User: The site on this polyketide cyclase mixes charged and polar side chains with a few aliphatic and aromatic ones, spread over strands, loops and a bit of helix. How does a 65-residue minibinder meet such varied chemistry?

Target: MQKLEQTKNSITITINKPIDEVFKFTTNPAKTHLWIPSIKKEVADNYPPAVGTIYKNCGEDGQWDTYKVTEFIDNQLFTLSDLENNYNVRYSYHPINDQQTEMTYFEWVNEGALSNPFTEDIIGNLKLVLES

Starting binder: QLIKKPPSYSLEELKEAFEEGQYASVVESFDLLDELDIEDPDYNEKAKELAKELIEEYEELEAAQ

Backbone model:
Amino acid sequence: MQKLEQTKNSITITINKPIDEVFKFTTNPAKTHLWIPSIKKEVADNYPPAVGTIYKNCGEDGQWDTYKVTEFIDNQLFTLSDLENNYNVRYSYHPINDQQTEMTYFEWVNEGALSNPFTEDIIGNLKLVLES
Amino acid sequence: QLIKKPPSYSLEELKEAFEEGQYASVVESFDLLDELDIEDPDYNEKAKELAKELIEEYEELEAAQ
């Protein structure tokens, strides 16, 4: 039986924190390991990032994956793409009010299928860590 | 001496990464990322300085063999 081919994945969640806290946490490479189980380390060539900043991360196997920031707007948009411009992940942020943020995690590929699309459980980890 | 473990990249790869501005990656290849604080206002400058010192020390160690 063939697995379902998926080229995009979108998950939206409400986080009971101000938008600047959500944005700062999700862009900080030192925090990624706290909520993404497959990531052990992440580095960024520049912080704060800008379009063109390189992010790299790895899991327990020590194999580094390289990404570049392709969209960046303070408290609105943070997008990473692989160097081939095929795999992309976009974080979008919208304030519901002063204490609540709506964040959308949107990932897609231009060719092929997503290898390991994020689940609601992984995005739920982000909410739990940020709100604790 | 800064280096406590051999790097995961070759000297040529380290120099190439440094020329491309990938300073944190150089530092991480020596397992010294904990010496950098991403929230430091001088993070970018300190990452560059540390990466440069590590490459220079590694080059001296390689030349001594």

Expert: Every structure here is computed, and every effect on binding is a model's judgment of the interface, not a measurement.

At the start, binder Gln22 and Ser25 meet target Lys56, while binder Glu28 and Asp31 form salt bridges with target Lys41. Binder Leu33 rests on target Val43, and binder Ile38, Tyr43 and Asn44 gather around target Tyr47. This design is the baseline until a mutation improves on it.

User: What does Tyr23Leu do, in the binder's second helix?

Expert: It ranks worse, so Tyr23 stays. The tyrosine only grazes target Asp45, yet with leucine the binder cannot be placed confidently. So faint a contact does not explain the result.

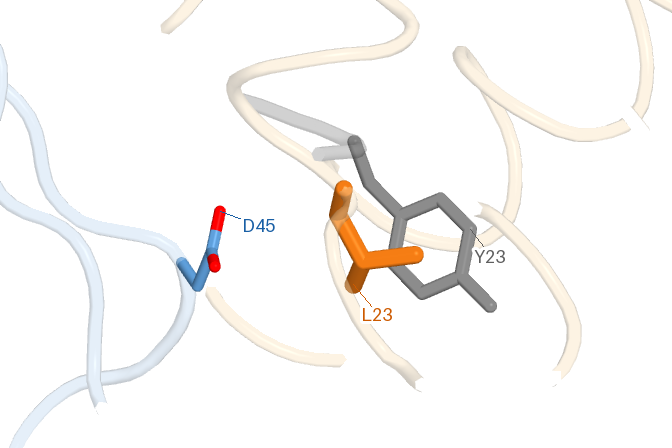
Tyr23Leu is shown near target Asp45, with the old side chain in gray, the new one in orange and the target residue in blue. The close-ups each come from a single predicted structure, whose polar contacts are dashed; the text follows the consensus of the predictions, so the two can differ.

User: And Gln22Asp, in the loop just before it?

Expert: That design is a poorer predicted binder, and the baseline stands. Binder Gln22 lies against target Asp45 and hydrogen-bonds to target Lys56, whereas the aspartate design has no reliable placement. Aspartate is shorter and negative, so it may both lose reach and repel the target's Asp45.

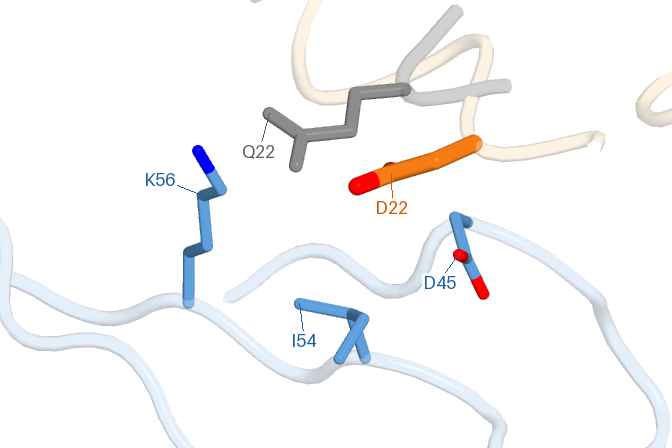
Gln22Asp is shown with target Asp45, Ile54 and Lys56.

User: How does Ser25Tyr fare, in the second helix?

Expert: It ranks better and becomes the baseline. Serine touches only target Lys56, while tyrosine reaches target Val43, Lys56 and Trp64. A broad ring plausibly suits the surface formed by a valine, an indole and the hydrocarbon stem of a lysine.

The surroundings shift too. Binder Ala24 gains contact with target Val43, and binder Glu28 settles against target Lys41. Binder Gln22 loses its packing against target Asp45, and binder Tyr43 its hydrogen bond to the backbone of target Ala44.

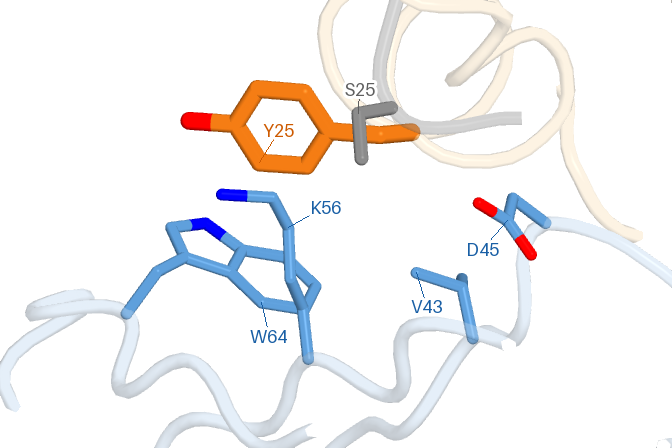
Ser25Tyr is shown with target Val43, Asp45, Lys56 and Trp64.

User: What about Ala24Phe, next door?

Expert: The design ranks worse, and alanine is kept. Binder Ala24 sits against target Val43, but with phenylalanine no dependable complex emerges. The helix probably lies too close to the target strand here to admit a ring.

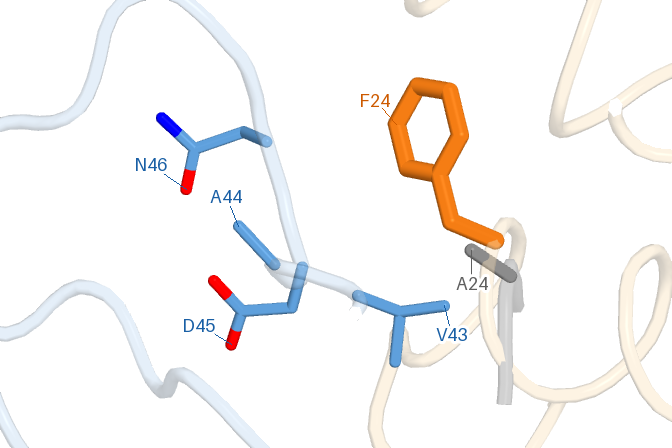
Ala24Phe is shown with target Val43, Ala44, Asp45 and Asn46.

User: Does Glu20Arg, in the first helix, change anything?

Expert: It ranks about the same and is not carried forward. The glutamate has no steady target contact, and the arginine only brushes target Asp45. The opposite charges apparently meet too loosely to matter.

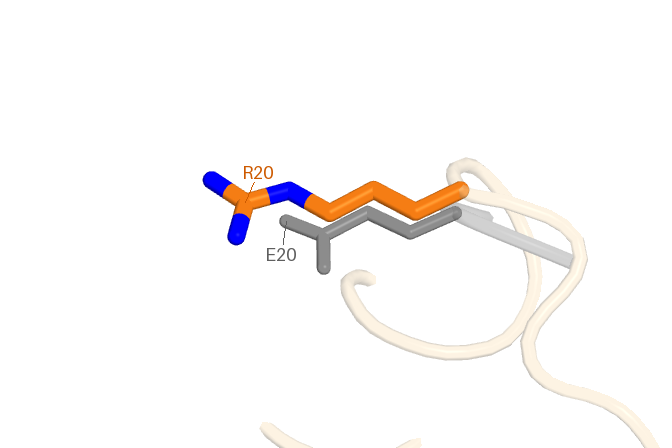
Glu20Arg is shown with no target residue close enough to draw.

User: What happens with Leu33Glu, in the loop after the second helix?

Expert: It is a poorer predicted binder, so Leu33 remains. Leucine rests on target Val43, and glutamate trades that for a salt bridge with target Lys41. An ion pair competes with water, and this one seems not to repay the lost nonpolar contact.

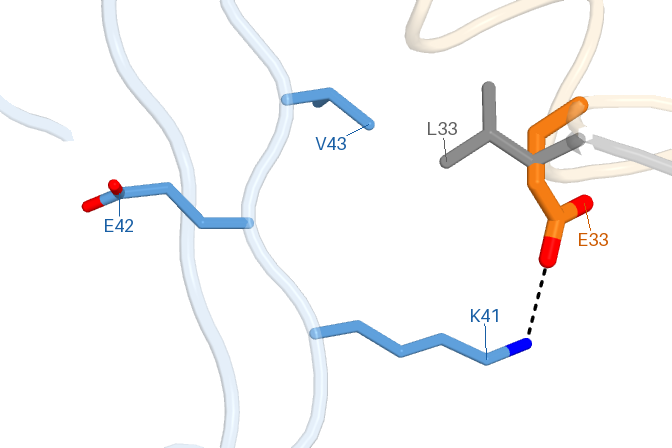
Leu33Glu is shown with target Lys41, Glu42 and Val43.

User: And Asp31Ile, in the same loop?

Expert: This one ranks worse and is dropped. The aspartate's salt bridge with target Lys41 disappears, and isoleucine finds no lasting partner. Binder Tyr25 also loses contact with target Val43. The position likely wants a negative charge to face the lysine.

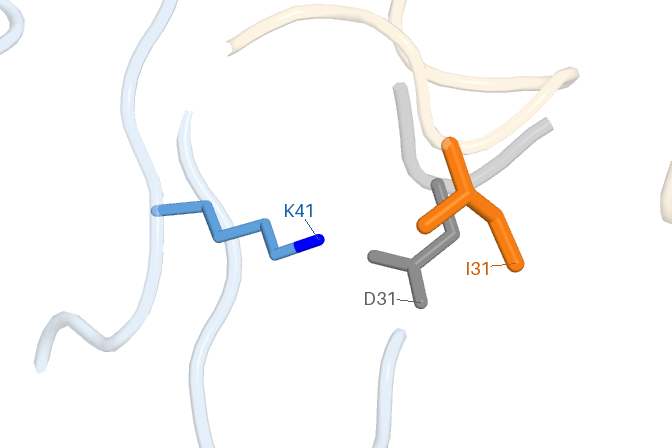
Asp31Ile is shown with target Lys41.

User: What comes of Glu28Ala, in the second helix?

Expert: It is a better predicted binder and the new baseline. Glutamate lies against target Lys41 and Trp64 and forms a salt bridge with the lysine. Alanine keeps only the tryptophan contact, and binder Tyr25 comes away from target Val43.

Those losses alone do not explain a gain. Perhaps a methyl group suits the indole better than a carboxylate does, while binder Asp31 is enough for the lysine. Alanine also tends to stabilize helices.

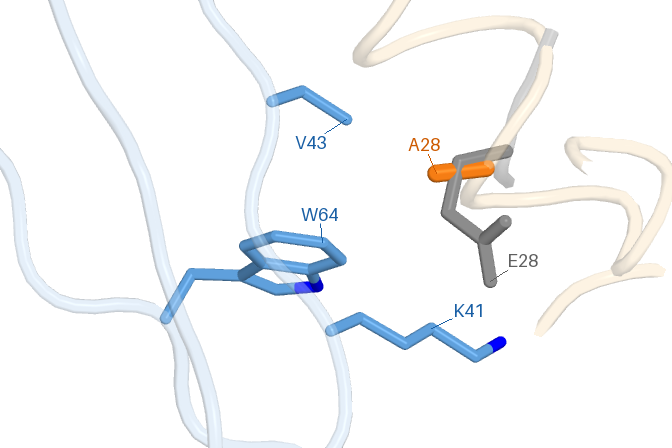
Glu28Ala is shown with target Lys41, Val43 and Trp64.

User: How does Ala24Leu compare with that baseline?

Expert: It ranks far worse, so Ala24 stays. Where alanine fits against target Val43, leucine leaves the binder's position uncertain. Leucine and valine are chemically compatible, so size is the likelier problem, as with phenylalanine.

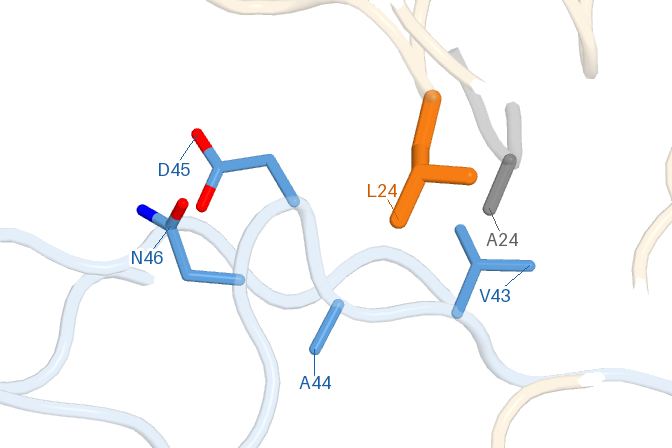
Ala24Leu is shown with target Val43, Ala44, Asp45 and Asn46.

User: What about Ile38Pro, in the loop before the third helix?

Expert: The design ranks better and takes over as the baseline. Isoleucine touches target Asn28, Pro29 and Tyr47, and proline keeps these while adding target Ala30. Its compact ring may nest well there and stiffen the binder's loop. The gain comes despite the loss of a hydrogen bond from binder Tyr9 to target Trp64 and a salt bridge from binder Glu39 to target Lys24.

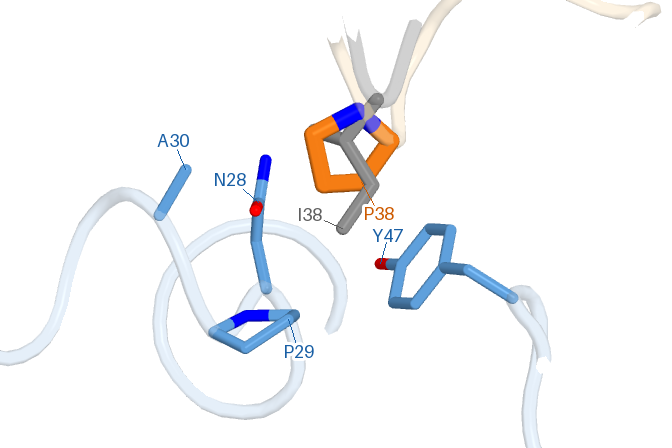
Ile38Pro is shown with target Asn28, Pro29, Ala30 and Tyr47.

User: And Tyr43Leu, in the binder's third helix?

Expert: That is a much poorer predicted binder, and tyrosine is retained. In the baseline, binder Tyr43 lies against target Tyr47 and again hydrogen-bonds to the backbone of target Ala44. The leucine design has no trustworthy placement. It lacks both the ring and the hydroxyl, and either loss could be responsible.

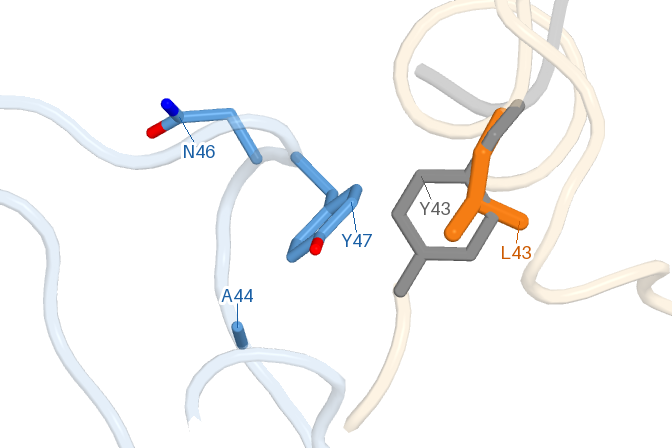
Tyr43Leu, laid onto the earlier design's pose, is shown with target Ala44, Asn46 and Tyr47.

User: What does Glu20Arg do on the present baseline?

Expert: The ranking is essentially unchanged, and Glu20 stays. This time the glutamate skims target Asp45, and the arginine makes no consistent contact. The target seems indifferent to which charge sits here.

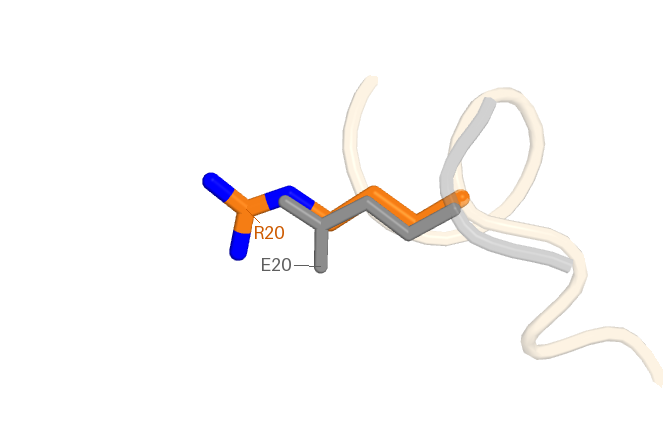
Glu20Arg is shown without target residues, none being near enough to draw.

User: How about Glu49Ala, in the third helix?

Expert: It ranks roughly level with the baseline and is not adopted. Neither side chain holds a contact with the target, which fits a position outside the interface.

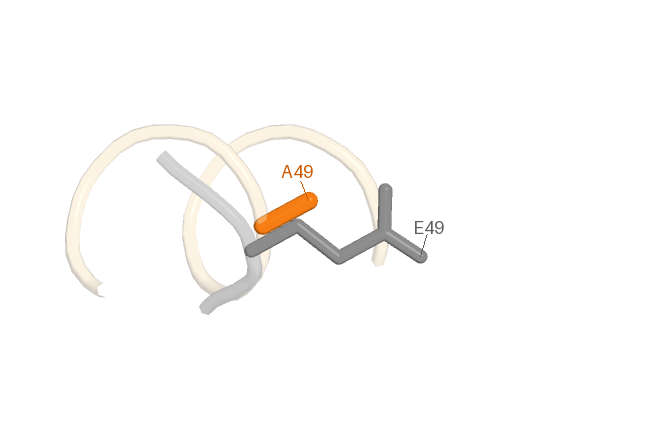
Glu49Ala is shown with no target residue in drawing range.

User: What is the result of Ala24Glu?

Expert: It ranks far worse, leaving the baseline as it is. Alanine's contact with target Val43 gives way to a complex that cannot be modelled with confidence. Aromatic, aliphatic and acidic replacements all lose here, which points to limited room. The charge of nearby target Asp45 may add to glutamate's difficulty.

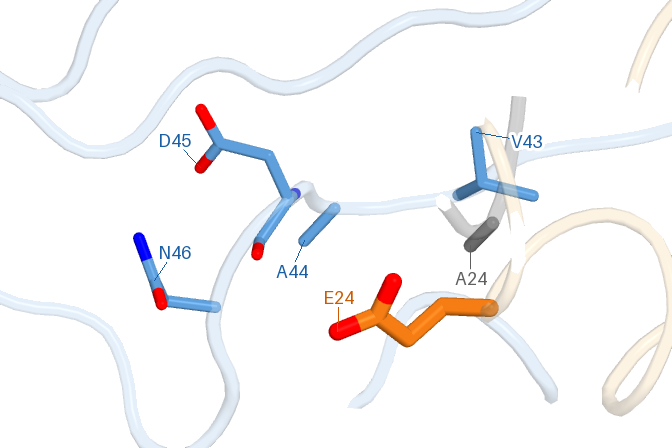
Ala24Glu is shown with target Val43, Ala44, Asp45 and Asn46.

User: And Tyr9Ile, in the loop before the first helix?

Expert: This design is a better predicted binder and becomes the baseline. By now the tyrosine only grazes target Gly62 and Trp64, and isoleucine has no steady target contact at all. The contacts do not account for the improvement.

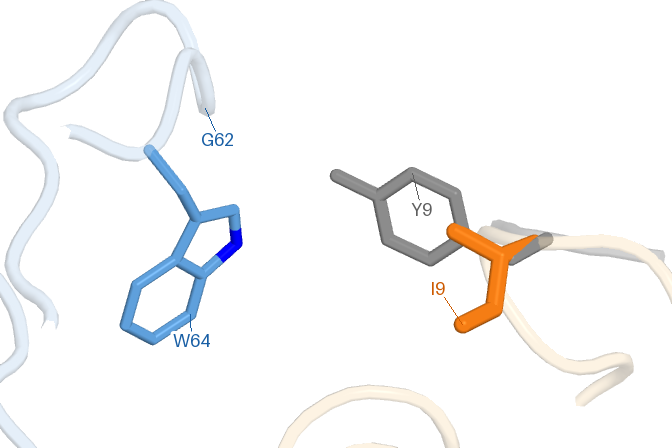
Tyr9Ile is shown with target Gly62 and Trp64.

User: Where does Leu33Lys rank?

Expert: It ranks far worse, so leucine is kept. Like leucine, the lysine touches target Val43, but it also lies against target Lys41, where like charges probably repel. With glutamate losing too, the position appears to prefer an uncharged, nonpolar side chain.

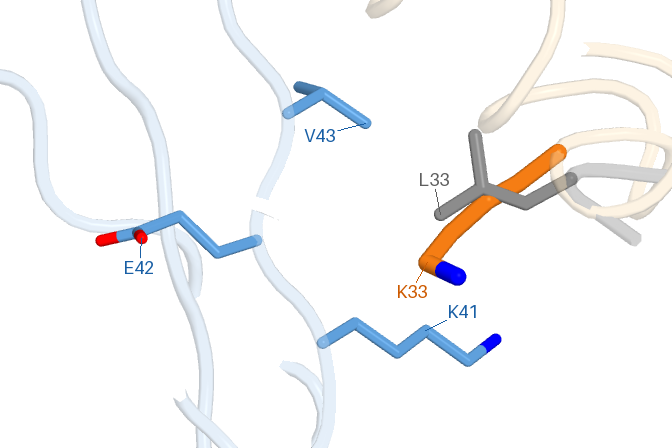
Leu33Lys is shown with target Lys41, Glu42 and Val43.

User: What does Tyr25Val do?

Expert: It makes a much poorer predicted binder and is set aside. Tyrosine lies against target Lys56 and Trp64, whereas valine only skims target Val43 and Lys56 and misses the tryptophan. Binder Gln22 regains a hydrogen bond to target Lys56, without rescuing the design. Being nonpolar is apparently not enough, since valine, like serine, lacks the ring's reach.

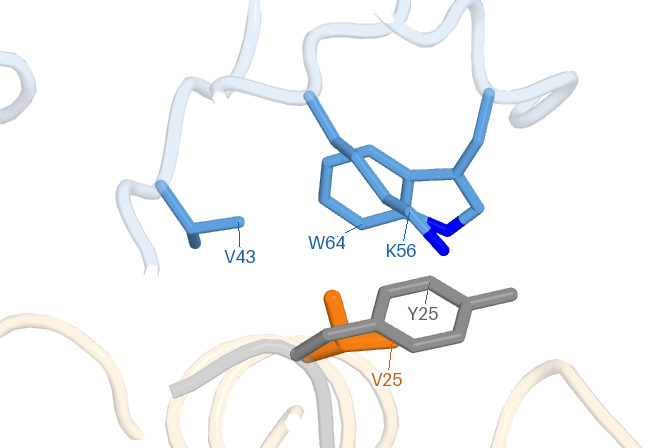
Tyr25Val is shown with target Val43, Lys56 and Trp64.

User: And Tyr25Glu?

Expert: It too ranks far worse, and Tyr25 remains. Without the ring against target Lys56 and Trp64, the binder finds no convincing position. Glutamate could in principle pair with the lysine, but this patch seems to favor a broad surface over a complementary charge.

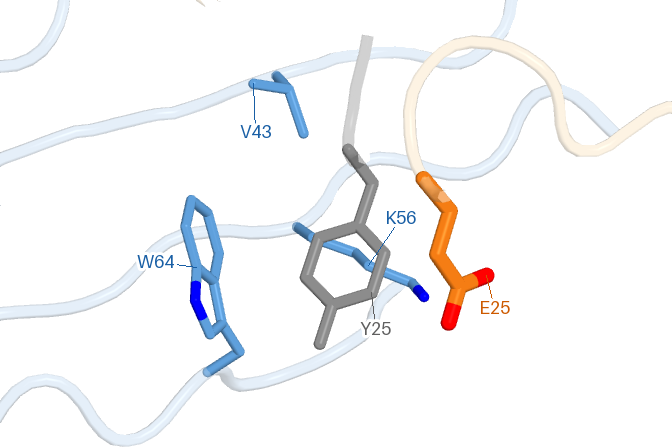
Tyr25Glu is shown with target Val43, Lys56 and Trp64.

User: How does Gln22Asn fare?

Expert: The design is a far poorer predicted binder, so Gln22 stays. Glutamine makes only light contact with target Asp45 and Lys56 in the baseline, yet the asparagine design cannot be placed reliably. Asparagine and aspartate are both one methylene shorter than glutamine, so length may matter, though such faint contacts do not explain so large a drop.

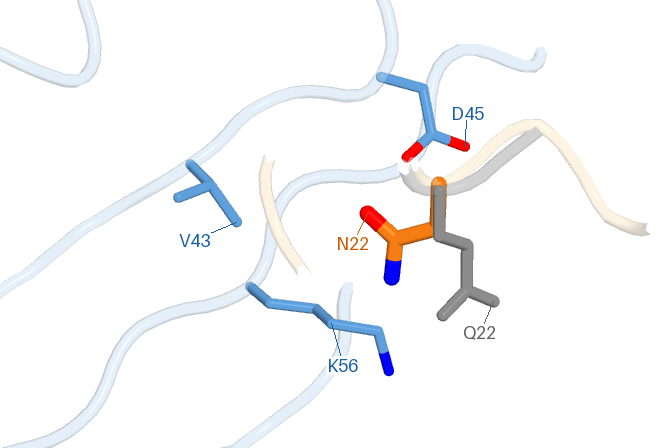
Gln22Asn, laid onto the earlier design's pose, is shown with target Val43, Asp45 and Lys56.

User: Which design is best overall?

Expert: The one carrying Tyr9Ile/Ser25Tyr/Glu28Ala/Ile38Pro. It ranks far better than the start, and its interface is predicted with confidence.

Final binder: QLIKKPPSISLEELKEAFEEGQYAYVVASFDLLDELDPEDPDYNEKAKELAKELIEEYEELEAAQ

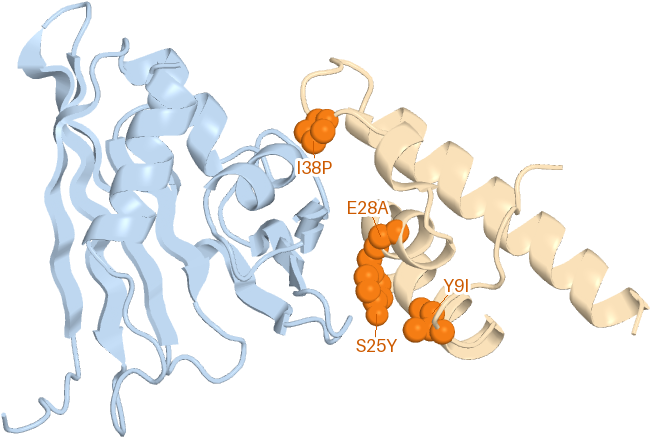
The whole final complex is shown with the target in pale blue, the binder in pale orange and the side chains that differ from the start as orange spheres.

User: So what does this target want from a binder?

Expert: Along the binder's second helix, the predictions favor one large ring flanked by small side chains: Tyr25 against target Lys56 and Trp64, Ala24 against target Val43, and Ala28 against target Trp64. In the following loop they favor acidic Asp31 for target Lys41, nonpolar Leu33 for target Val43, and compact Pro38 for target Asn28, Pro29, Ala30 and Tyr47.

They also favor binder Tyr43, which meets target Tyr47 and hydrogen-bonds to the backbone of target Ala44. Binder Glu39 hydrogen-bonds to target Asn28, and binder Asn44 to the backbone of target Tyr47, though no mutation tests either. Binder Gln22, Tyr23 and Ile9 are preferred for reasons the contacts leave unclear.

The predictions disfavor bulk at binder position 24, charge at 33, a shorter side chain at 22, a nonpolar replacement for the acid at 31, and loss of the tyrosine at 23, 25 or 43. They give no reason to trade close nonpolar packing for another salt bridge.